Designing an antibody Fv against a YdbS-like PH domain

A phenylalanine flanked by glycine and leucine sits in a loop of the target, a YdbS-like PH domain-containing protein from Bacteroidota. The site takes in this loop, another that mixes charged and hydrophobic residues, and nearby strands. All structures and binding effects described here were predicted, and none was measured.

Target sequence: MKKYTASRLSEGNRIFPCEILMDDLAVTLKLPGFLNGKETTIPMNRISSVDIETPLVGYSTIIIETTGEGAIIAHGFTKAEVSEMKTTLLSKILKS

Starting Fv: VH: EVQLQQSGPELVKPGASVKISCKASGYTFDDNYFNWMKQSPEKSLEWIGEIDTENGETTDNQKFKAKATLTVDKSSSTAYMQLKSLTSEDSAVYYCARDGFAYWGQGTSVTVSS VL: DIVLTQSPASLAVSLGQRATISCRASESLADPNYNNLQWYQQKPGQPPKVLIYAASRLNSGVPARFSGSGSGTDFSLNIHPVEEDDIAMYFCQQYYKLPYTFGGGTKLEIK

Backbone model:
């Protein structure tokens, strides 16, 4: 299980920083709230594409599309973090 | 139940300093940050800054950087805000808050009079 | 700094009617997952209380007659039906970027 937490320095993540969790079976986006957070889980066999946006300045975004409806879009990570996430996900997708 | 208990009202003269406390008790908080707000009759709420209880690091609203100094005593779960060089413009109610502003102290009234 | 403009500044509504309070941000409060806006109720002599977070999500213990809507720069708080307990000041607040900023407030009264 790998866990990535968005930087509180990035826009939108100061109070409720989002988290990306990965294991061998799925990727999960956790969106905190006061008492009621949200989780979106995509099994590896349902992922159709993994993209990253790495601007020259500022934080990076990972974009995970599904074969059905839904996506994970998460901002607030370093270039190294989104690159690692992409590499890890593509490897796990190939094995599924 | 989570409680943030602030120190009592302050009546002070111009040029003085005041130190407001905010003690946290109850449930384990979701984050490590105390936030401080000012509310005056002529202005809405203003964010002063926040302090990380784990390491004492602050993030300040630039407007208040010269006015307010934030500190924390981790062992007592108490945050402090010192306001210095007080003028009548500093007369307000000051609040502490935690967990993305989910929990607020009762407020501390500061009155600056000559 | 992000400026939040609330309207109206004061509002008088009959019991049982709908109250609508607007908050307009000087720049978008949206990230991919949230509209980073909170609504507060403040009664005299009390601290503010969070009603709505993420623009539209009802906080625990808040009556369902409160609702929030909007995205980007334009947001609304709705109270329907208005009850006597709703006499208060209402504020919006953004937490998209620092410094955190608040709207000027809306006073709700019963006529």
């Amino acid at each position: 299980m790998k866990k990535y937490t968005a930087s509180r320095l990035s826009e939108g993540n100061r109070i409720f920083p989002c988290e990306i969790l990965m294991d061998d079976l799925a990727v999960t986006l956790k969106l905190p709230g006061f008492l009621n957070g949200k989780e979106t889980t995509i099994p590896m066999n349902r992922i159709s594409s993994v993209d990253i946006e790495t601007p020259l300045v500022g934080y990076s975004t990972i974009i995970i599309e599904t074969t059905g409806e839904g996506a994970i879009i998460a901002h607030g990570f370093t270039k190294a973090e989104v690159s690692e996430m992409k590499t890890t996900l593509l490897s796990k997708i190939l094995k599924s | 139940e989570v409680q943030l208990q602030q120190s009592g009202p302050e009546l002070v003269k111009p040029g003085a300093s005041v130190k407001i406390s905010c003690k946290a008790s109850g449930y384990t908080f979701d984050d490590n940050y105390f936030n401080w707000m000012k509310q005056s009759p002529e202005k809405s709420l203003e964010w002063i800054g926040e302090i990380d209880t784990e390491n004492g690091e602050t993030t300040d609203n630039q407007k208040f950087k010269a006015k307010a100094t934030l500190t924390v005593d981790k062992s007592s779960s108490t945050a402090y805000m010192q306001l210095k060089s007080l003028t009548s413009e500093d007369s307000a109610v000051y609040y502490c808050a935690r967990d993305g502003f989910a929990y607020w102290g009762q407020g501390t009234s500061v009155t600056v009079s000559s | 700094d992000i400026v939040l403009t609330q309207s109206p500044a004061s509002l008088a509504v009959s019991l049982g009617q709908r109250a609508t309070i607007s908050c307009r941000a000087s720049e978008s409060l949206a990230d991919p997952n949230y509209n980073n806006l909170q609504w507060y109720q403040q009664k005299p002599g009390q601290p503010p209380k969070v009603l709505i977070y993420a623009a539209s999500r009802l906080n625990s213990g808040v009556p369902a007659r409160f609702s929030g809507s909007g995205s980007g720069t334009d947001f609304s708080l709705n109270i329907h039906p208005v009850e006597e307990d709703d006499i208060a000041m209402y504020f919006c607040q953004q937490y998209y970027k620092l410094p955190y900023t608040f709207g000027g407030g809306t006073k709700l009264e019963i006529k």

Numbering runs sequentially along each chain, and binder residues are labelled heavy or light. At the start, target F34 lay against heavy A102 and light Q38, V50 and Y53, while heavy E50 formed salt bridges with target R8 and R14. Each trial was made from the best design so far, the baseline, and compared with it.

Trial 1. Following heavy G100T + light N36L, predicted binding was greatly reduced. The glycine had grazed target I15 and F34, and the asparagine had rested against target G12. The larger replacements may have crowded these loops, but the variant could not be placed reliably on the target. Both changes were dropped.

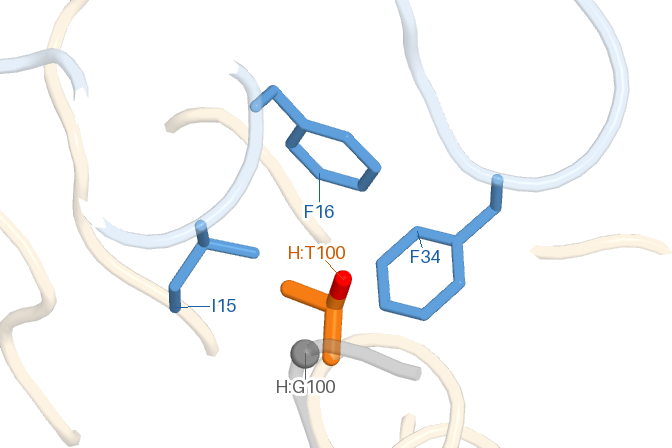
Heavy G100T is shown near target I15, F16 and F34, with the old side chain gray, the new one orange and target residues blue. Only one of the repeated predictions is pictured each time, with dashes for its possible hydrogen bonds; the text goes by what most predictions agree on, which may be fewer bonds.

Trial 2. For light Y95H + Y100L, the prediction was much stronger binding. Histidine kept the tyrosine's contacts with target I15 and F16, while leucine only brushed target R14, against which heavy T59 now settled. Heavy Y33 lost its hydrogen bond to target R8, and light D31 and P32 lost contacts too. Smaller side chains may have eased the fit, though the contacts did not explain so large a gain. This became the baseline.

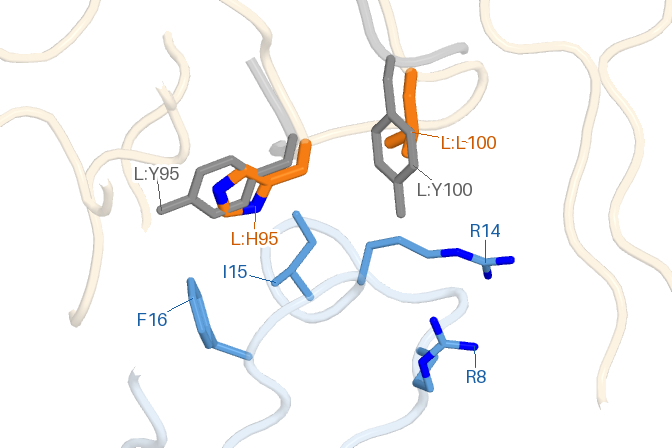
Light Y95H + Y100L is shown with target R8, R14, I15 and F16.

Trial 3. Heavy G100S + light H95F was expected to weaken binding severely. Both positions had been near target I15. Serine added a hydroxyl beside hydrophobic residues, and phenylalanine removed the histidine's polar ring atoms. Without a dependable model of the complex, neither could be singled out, and both were discarded.

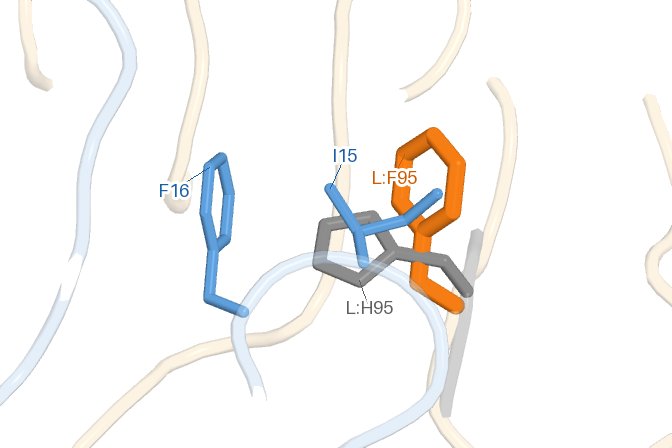
Light H95F is shown beside target I15 and F16.

Trial 4. Following heavy G100A + heavy A102L + light Y34R, predicted binding was enhanced. Alanine fitted against target I15, F16 and F34, and leucine maintained the contact with F34. The light-chain tyrosine had touched target F16 and L31 and hydrogen-bonded to the backbone of P32. Arginine still touched F16 but bonded to the backbones of target G12 and F16, a role suited to its long reach and multiple donors. All three changes entered the baseline and shared the credit.

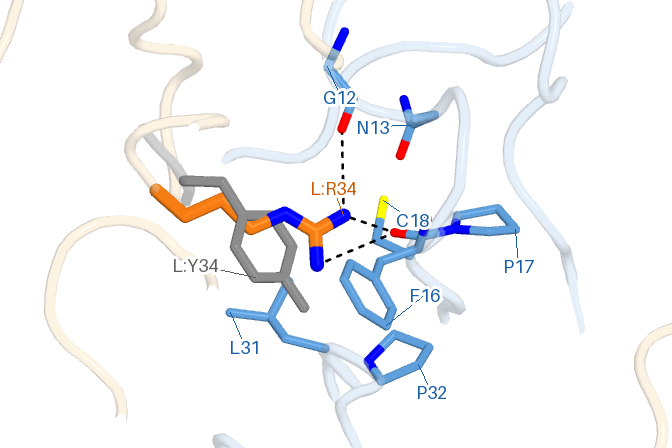
Light Y34R is shown among target G12, N13, F16, P17, C18, L31 and P32.

Trial 5. For light D31N + R57E, the computed verdict was far weaker binding. The aspartate had touched target G12, and the arginine had lain against target K38 despite their like charges. Glutamate might seem the better partner for lysine, yet no trustworthy binding arrangement emerged, and the old contacts did not show why. The baseline stood.

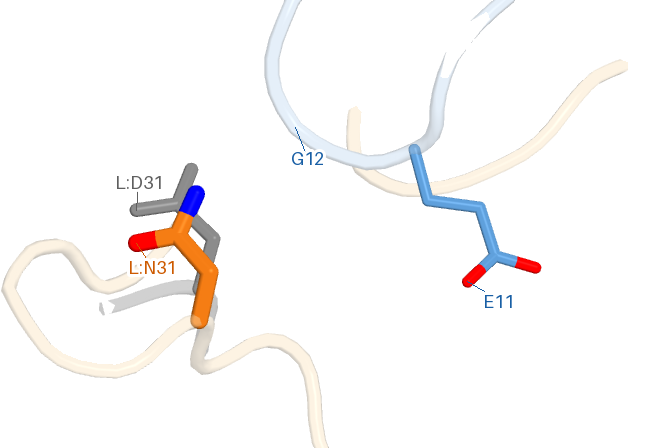
Light D31N is shown near target E11 and G12, with the variant laid onto the earlier design's pose.

Trial 6. Heavy T53A + light R34V was predicted to weaken binding. Heavy position 53 made no lasting target contact with either side chain. Valine, short and unable to donate side-chain hydrogen bonds, gave up the arginine's hold on target G12 and F16 and merely grazed target L31. That loss was the likelier cause, and the pair was rejected.

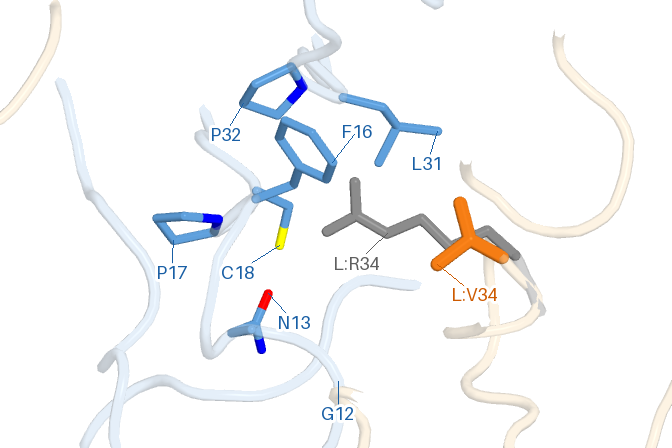
Light R34V is shown with target G12, N13, F16, P17, C18, L31 and P32.

Trial 7. Following light D31N + N36A, predicted binding was essentially unaltered. Both original residues had touched target G12. The new asparagine hydrogen-bonded to the backbone of target E11, while alanine scarcely reached G12. Light R34 shifted its backbone bonds from target G12 and F16 to L31 and P32, perhaps an even exchange. The baseline was kept. Tolerance of D31N here cast suspicion on R57E in trial 5.

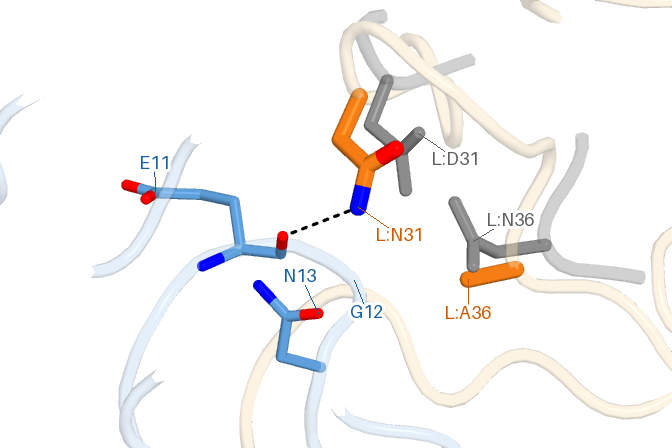
Light D31N + N36A is shown beside target E11, G12 and N13.

Trial 8. For heavy A100G + light R34V + light N36A, the prediction was much weaker binding. Glycine gave up the alanine's close fit with target I15, F16 and F34, valine lost the arginine's backbone bonds, and both new light-chain residues only skimmed target G12. Heavy T59 also left target R14. Shortening three side chains together probably left too little to hold the loops, and none was retained.

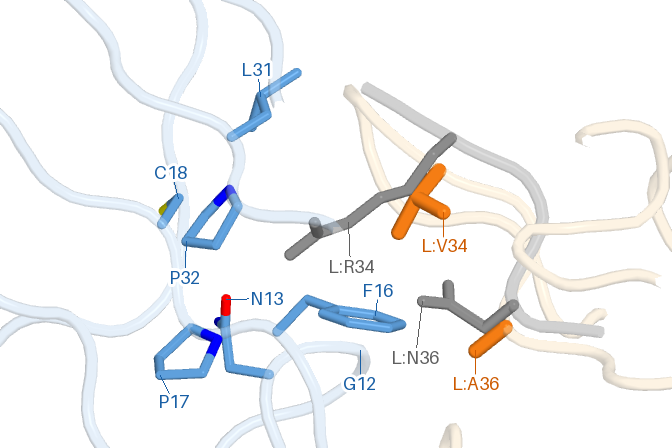
Light R34V + N36A is shown with target G12, N13, F16, P17, C18, L31 and P32.

Trial 9. Heavy Y33M + light H95T was expected to weaken binding. Threonine preserved the histidine's contact with target I15. Methionine, however, abandoned the tyrosine's contact with target R8 and just brushed R14. Target R8 swapped its salt bridge from heavy E50 to heavy D31, and heavy T59 lost target R14. The aromatic ring may have helped position these arginines. The baseline was unchanged.

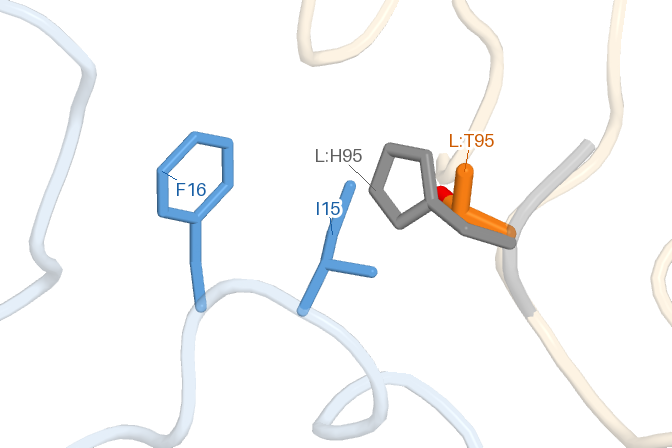
Light H95T is shown next to target I15 and F16.

Trial 10. Following heavy F29D + A100G, predicted binding was enhanced. Heavy position 29 had no persistent target contact before or after, and the restored glycine only grazed target I15 and F34, where alanine had fitted closely. Light R34 gained contact with target L31, while light Y96 lost its close packing against target G12. The contacts offered no clear explanation, although an indirect effect on loop shape was possible. The pair became the baseline, showing that the alanine was dispensable in this setting.

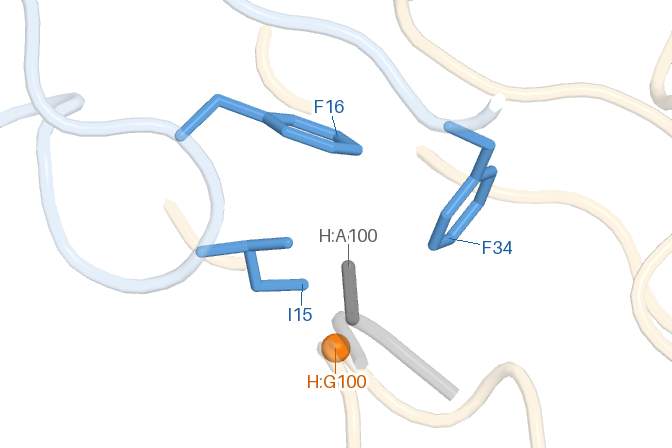
Heavy A100G is shown near target I15, F16 and F34.

Trial 11. For heavy G100K + light D31N + light H95Y, the computed result was far weaker binding. Lysine pressed against target I15, F16 and F34, asparagine bonded to the backbone of target G12, and tyrosine touched F16 as well as I15. Light R34, however, exchanged its hydrogen bonds with target G12 and N13 for one to the P32 backbone. Placing a charge among hydrophobic residues may have cost more than the added contacts returned. The changes were dropped.

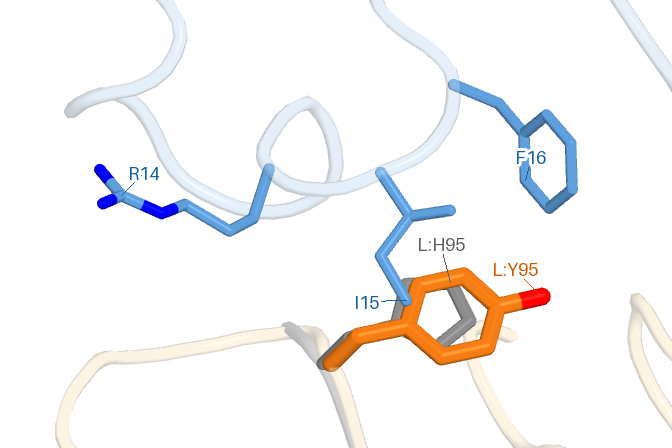
Light H95Y is shown with target R14, I15 and F16.

Trial 12. Heavy T59S + light Y53L was predicted to weaken binding sharply. Serine hydrogen-bonded to target R14, which threonine had leaned against. The framework tyrosine had covered target F16, G33 and F34 and bonded to the backbone of target N36, whereas leucine made no sustained contact. Light R34 also lost its packing with target F16, and light Q38 with target F34. Removal of the ring and hydroxyl was the more plausible cause. The baseline remained.

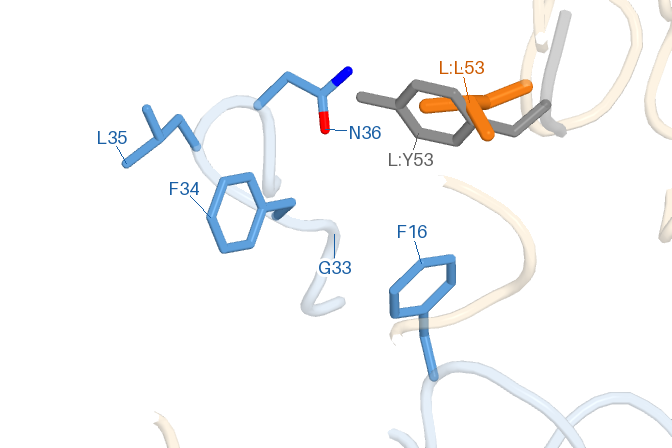
Light Y53L is shown beside target F16, G33, F34, L35 and N36.

Trial 13. Following heavy D99I + light R34M + light L98K, predicted binding was greatly reduced. Isoleucine, like aspartate, hardly reached target F34. Methionine kept contact with target F16 but could not reproduce the arginine's hydrogen bonds to G12, N13 and F16. Lysine loosened the leucine's contact with target R14 and brought a like charge near it. Both lost bonding and repulsion could have contributed, and the set was rejected.

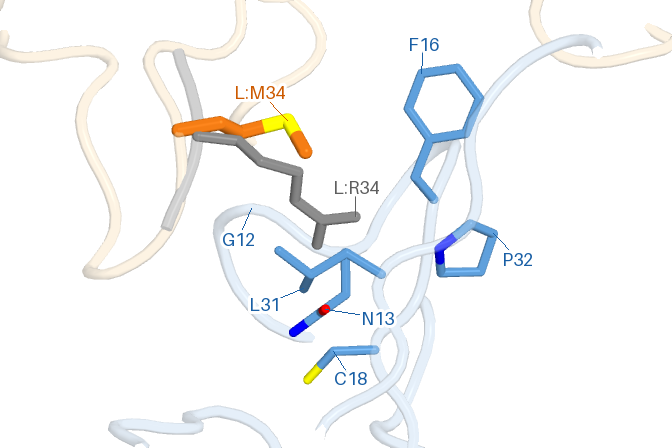
Light R34M is shown among target G12, N13, F16, C18, L31 and P32.

Trial 14. For heavy E50D + light R57K + light Y96D, the prediction was weaker binding. The shorter heavy-chain acid kept its salt bridge to target R14 but lost R8. Lysine lost the arginine's bond to the backbone of target N36. Light D96 kept the backbone pairing with target G12 and added a bond there, but gave up the tyrosine's contact with target E11. Conserving charge was evidently no guarantee of conserving contacts. None was adopted.

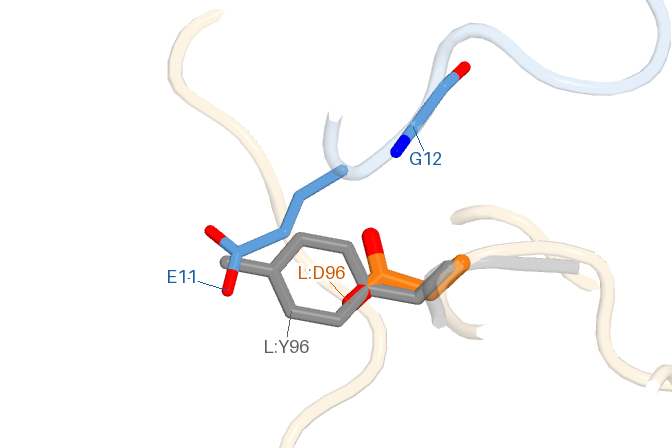
Light Y96D is shown with target E11 and G12.

Trial 15. Heavy E50Y + light R34W was expected to weaken binding drastically. The changes removed the acid bridging target R8 and R14 and the arginine bonding to target G12, N13 and F16. Bulky rings were probably poor substitutes, though the modelled complex was too uncertain to reveal their contacts. The baseline was retained.

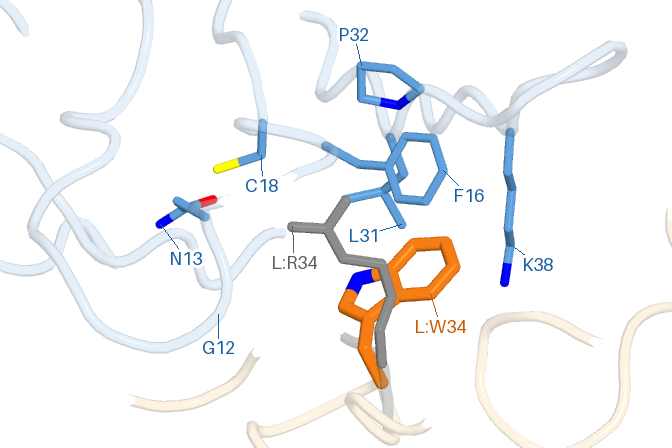
Light R34W is shown near target G12, N13, F16, C18, L31, P32 and K38, with the variant laid onto the earlier design's pose.

Trial 16. Following heavy T59I + heavy L102T + light Y53P, predicted binding was greatly reduced. Isoleucine touched target L9 in place of R14, threonine largely lost the leucine's contact with target F34, and proline retained none of the tyrosine's contacts. Light I52 picked up target L35, but light D31 and N36 left target G12. As in trial 12, stripping cover from the target's phenylalanines was a likely cause, and the changes were discarded.

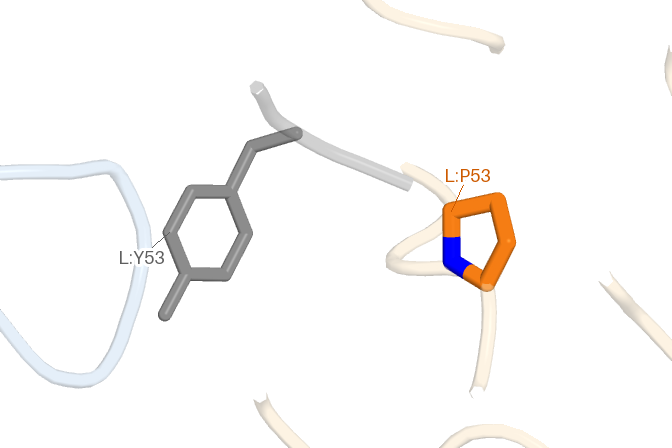
Light Y53P is shown with the old binder laid onto the new pose and no target residue close enough to be drawn.

The best design came from trial 10 and carried heavy F29D + A102L and light Y34R + Y95H + Y100L. Its interface was modelled with confidence, and its predicted binding was far stronger than that of the starting Fv.

Final Fv: VH: EVQLQQSGPELVKPGASVKISCKASGYTDDDNYFNWMKQSPEKSLEWIGEIDTENGETTDNQKFKAKATLTVDKSSSTAYMQLKSLTSEDSAVYYCARDGFLYWGQGTSVTVSS VL: DIVLTQSPASLAVSLGQRATISCRASESLADPNRNNLQWYQQKPGQPPKVLIYAASRLNSGVPARFSGSGSGTDFSLNIHPVEEDDIAMYFCQQHYKLPLTFGGGTKLEIK

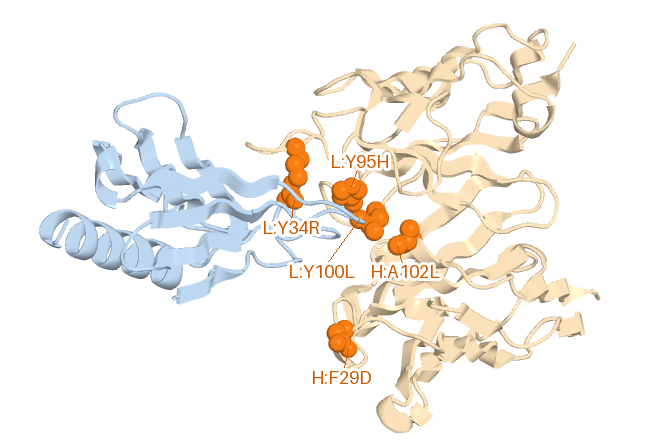
The whole final complex is shown with the target pale blue, the binder pale orange and side chains that differ from the start as orange spheres.

The predictions favored covering the target's hydrophobic residues while hydrogen-bonding to the loop backbone around them. Target F16 and F34 suited a hydroxyl-bearing ring at light Y53, with nonpolar heavy L102 also against F34. Heavy F101 and light H95 covered target I15. Light position 34 favored arginine, a long donor that reached target G12, N13 and F16, while light R57 and Y96 added backbone bonds to target N36 and G12. Target R8 and R14 suited an acid long enough to bridge both, heavy E50, supported by heavy Y33 and T59 and light L98 and L100.

The predictions argued against anything larger than alanine at heavy position 100, hydrophobic replacements for light R34, and replacing light Y53, light R57 or heavy E50. Because every trial combined changes, these preferences remained inferences, and more contacts did not reliably mean stronger predicted binding.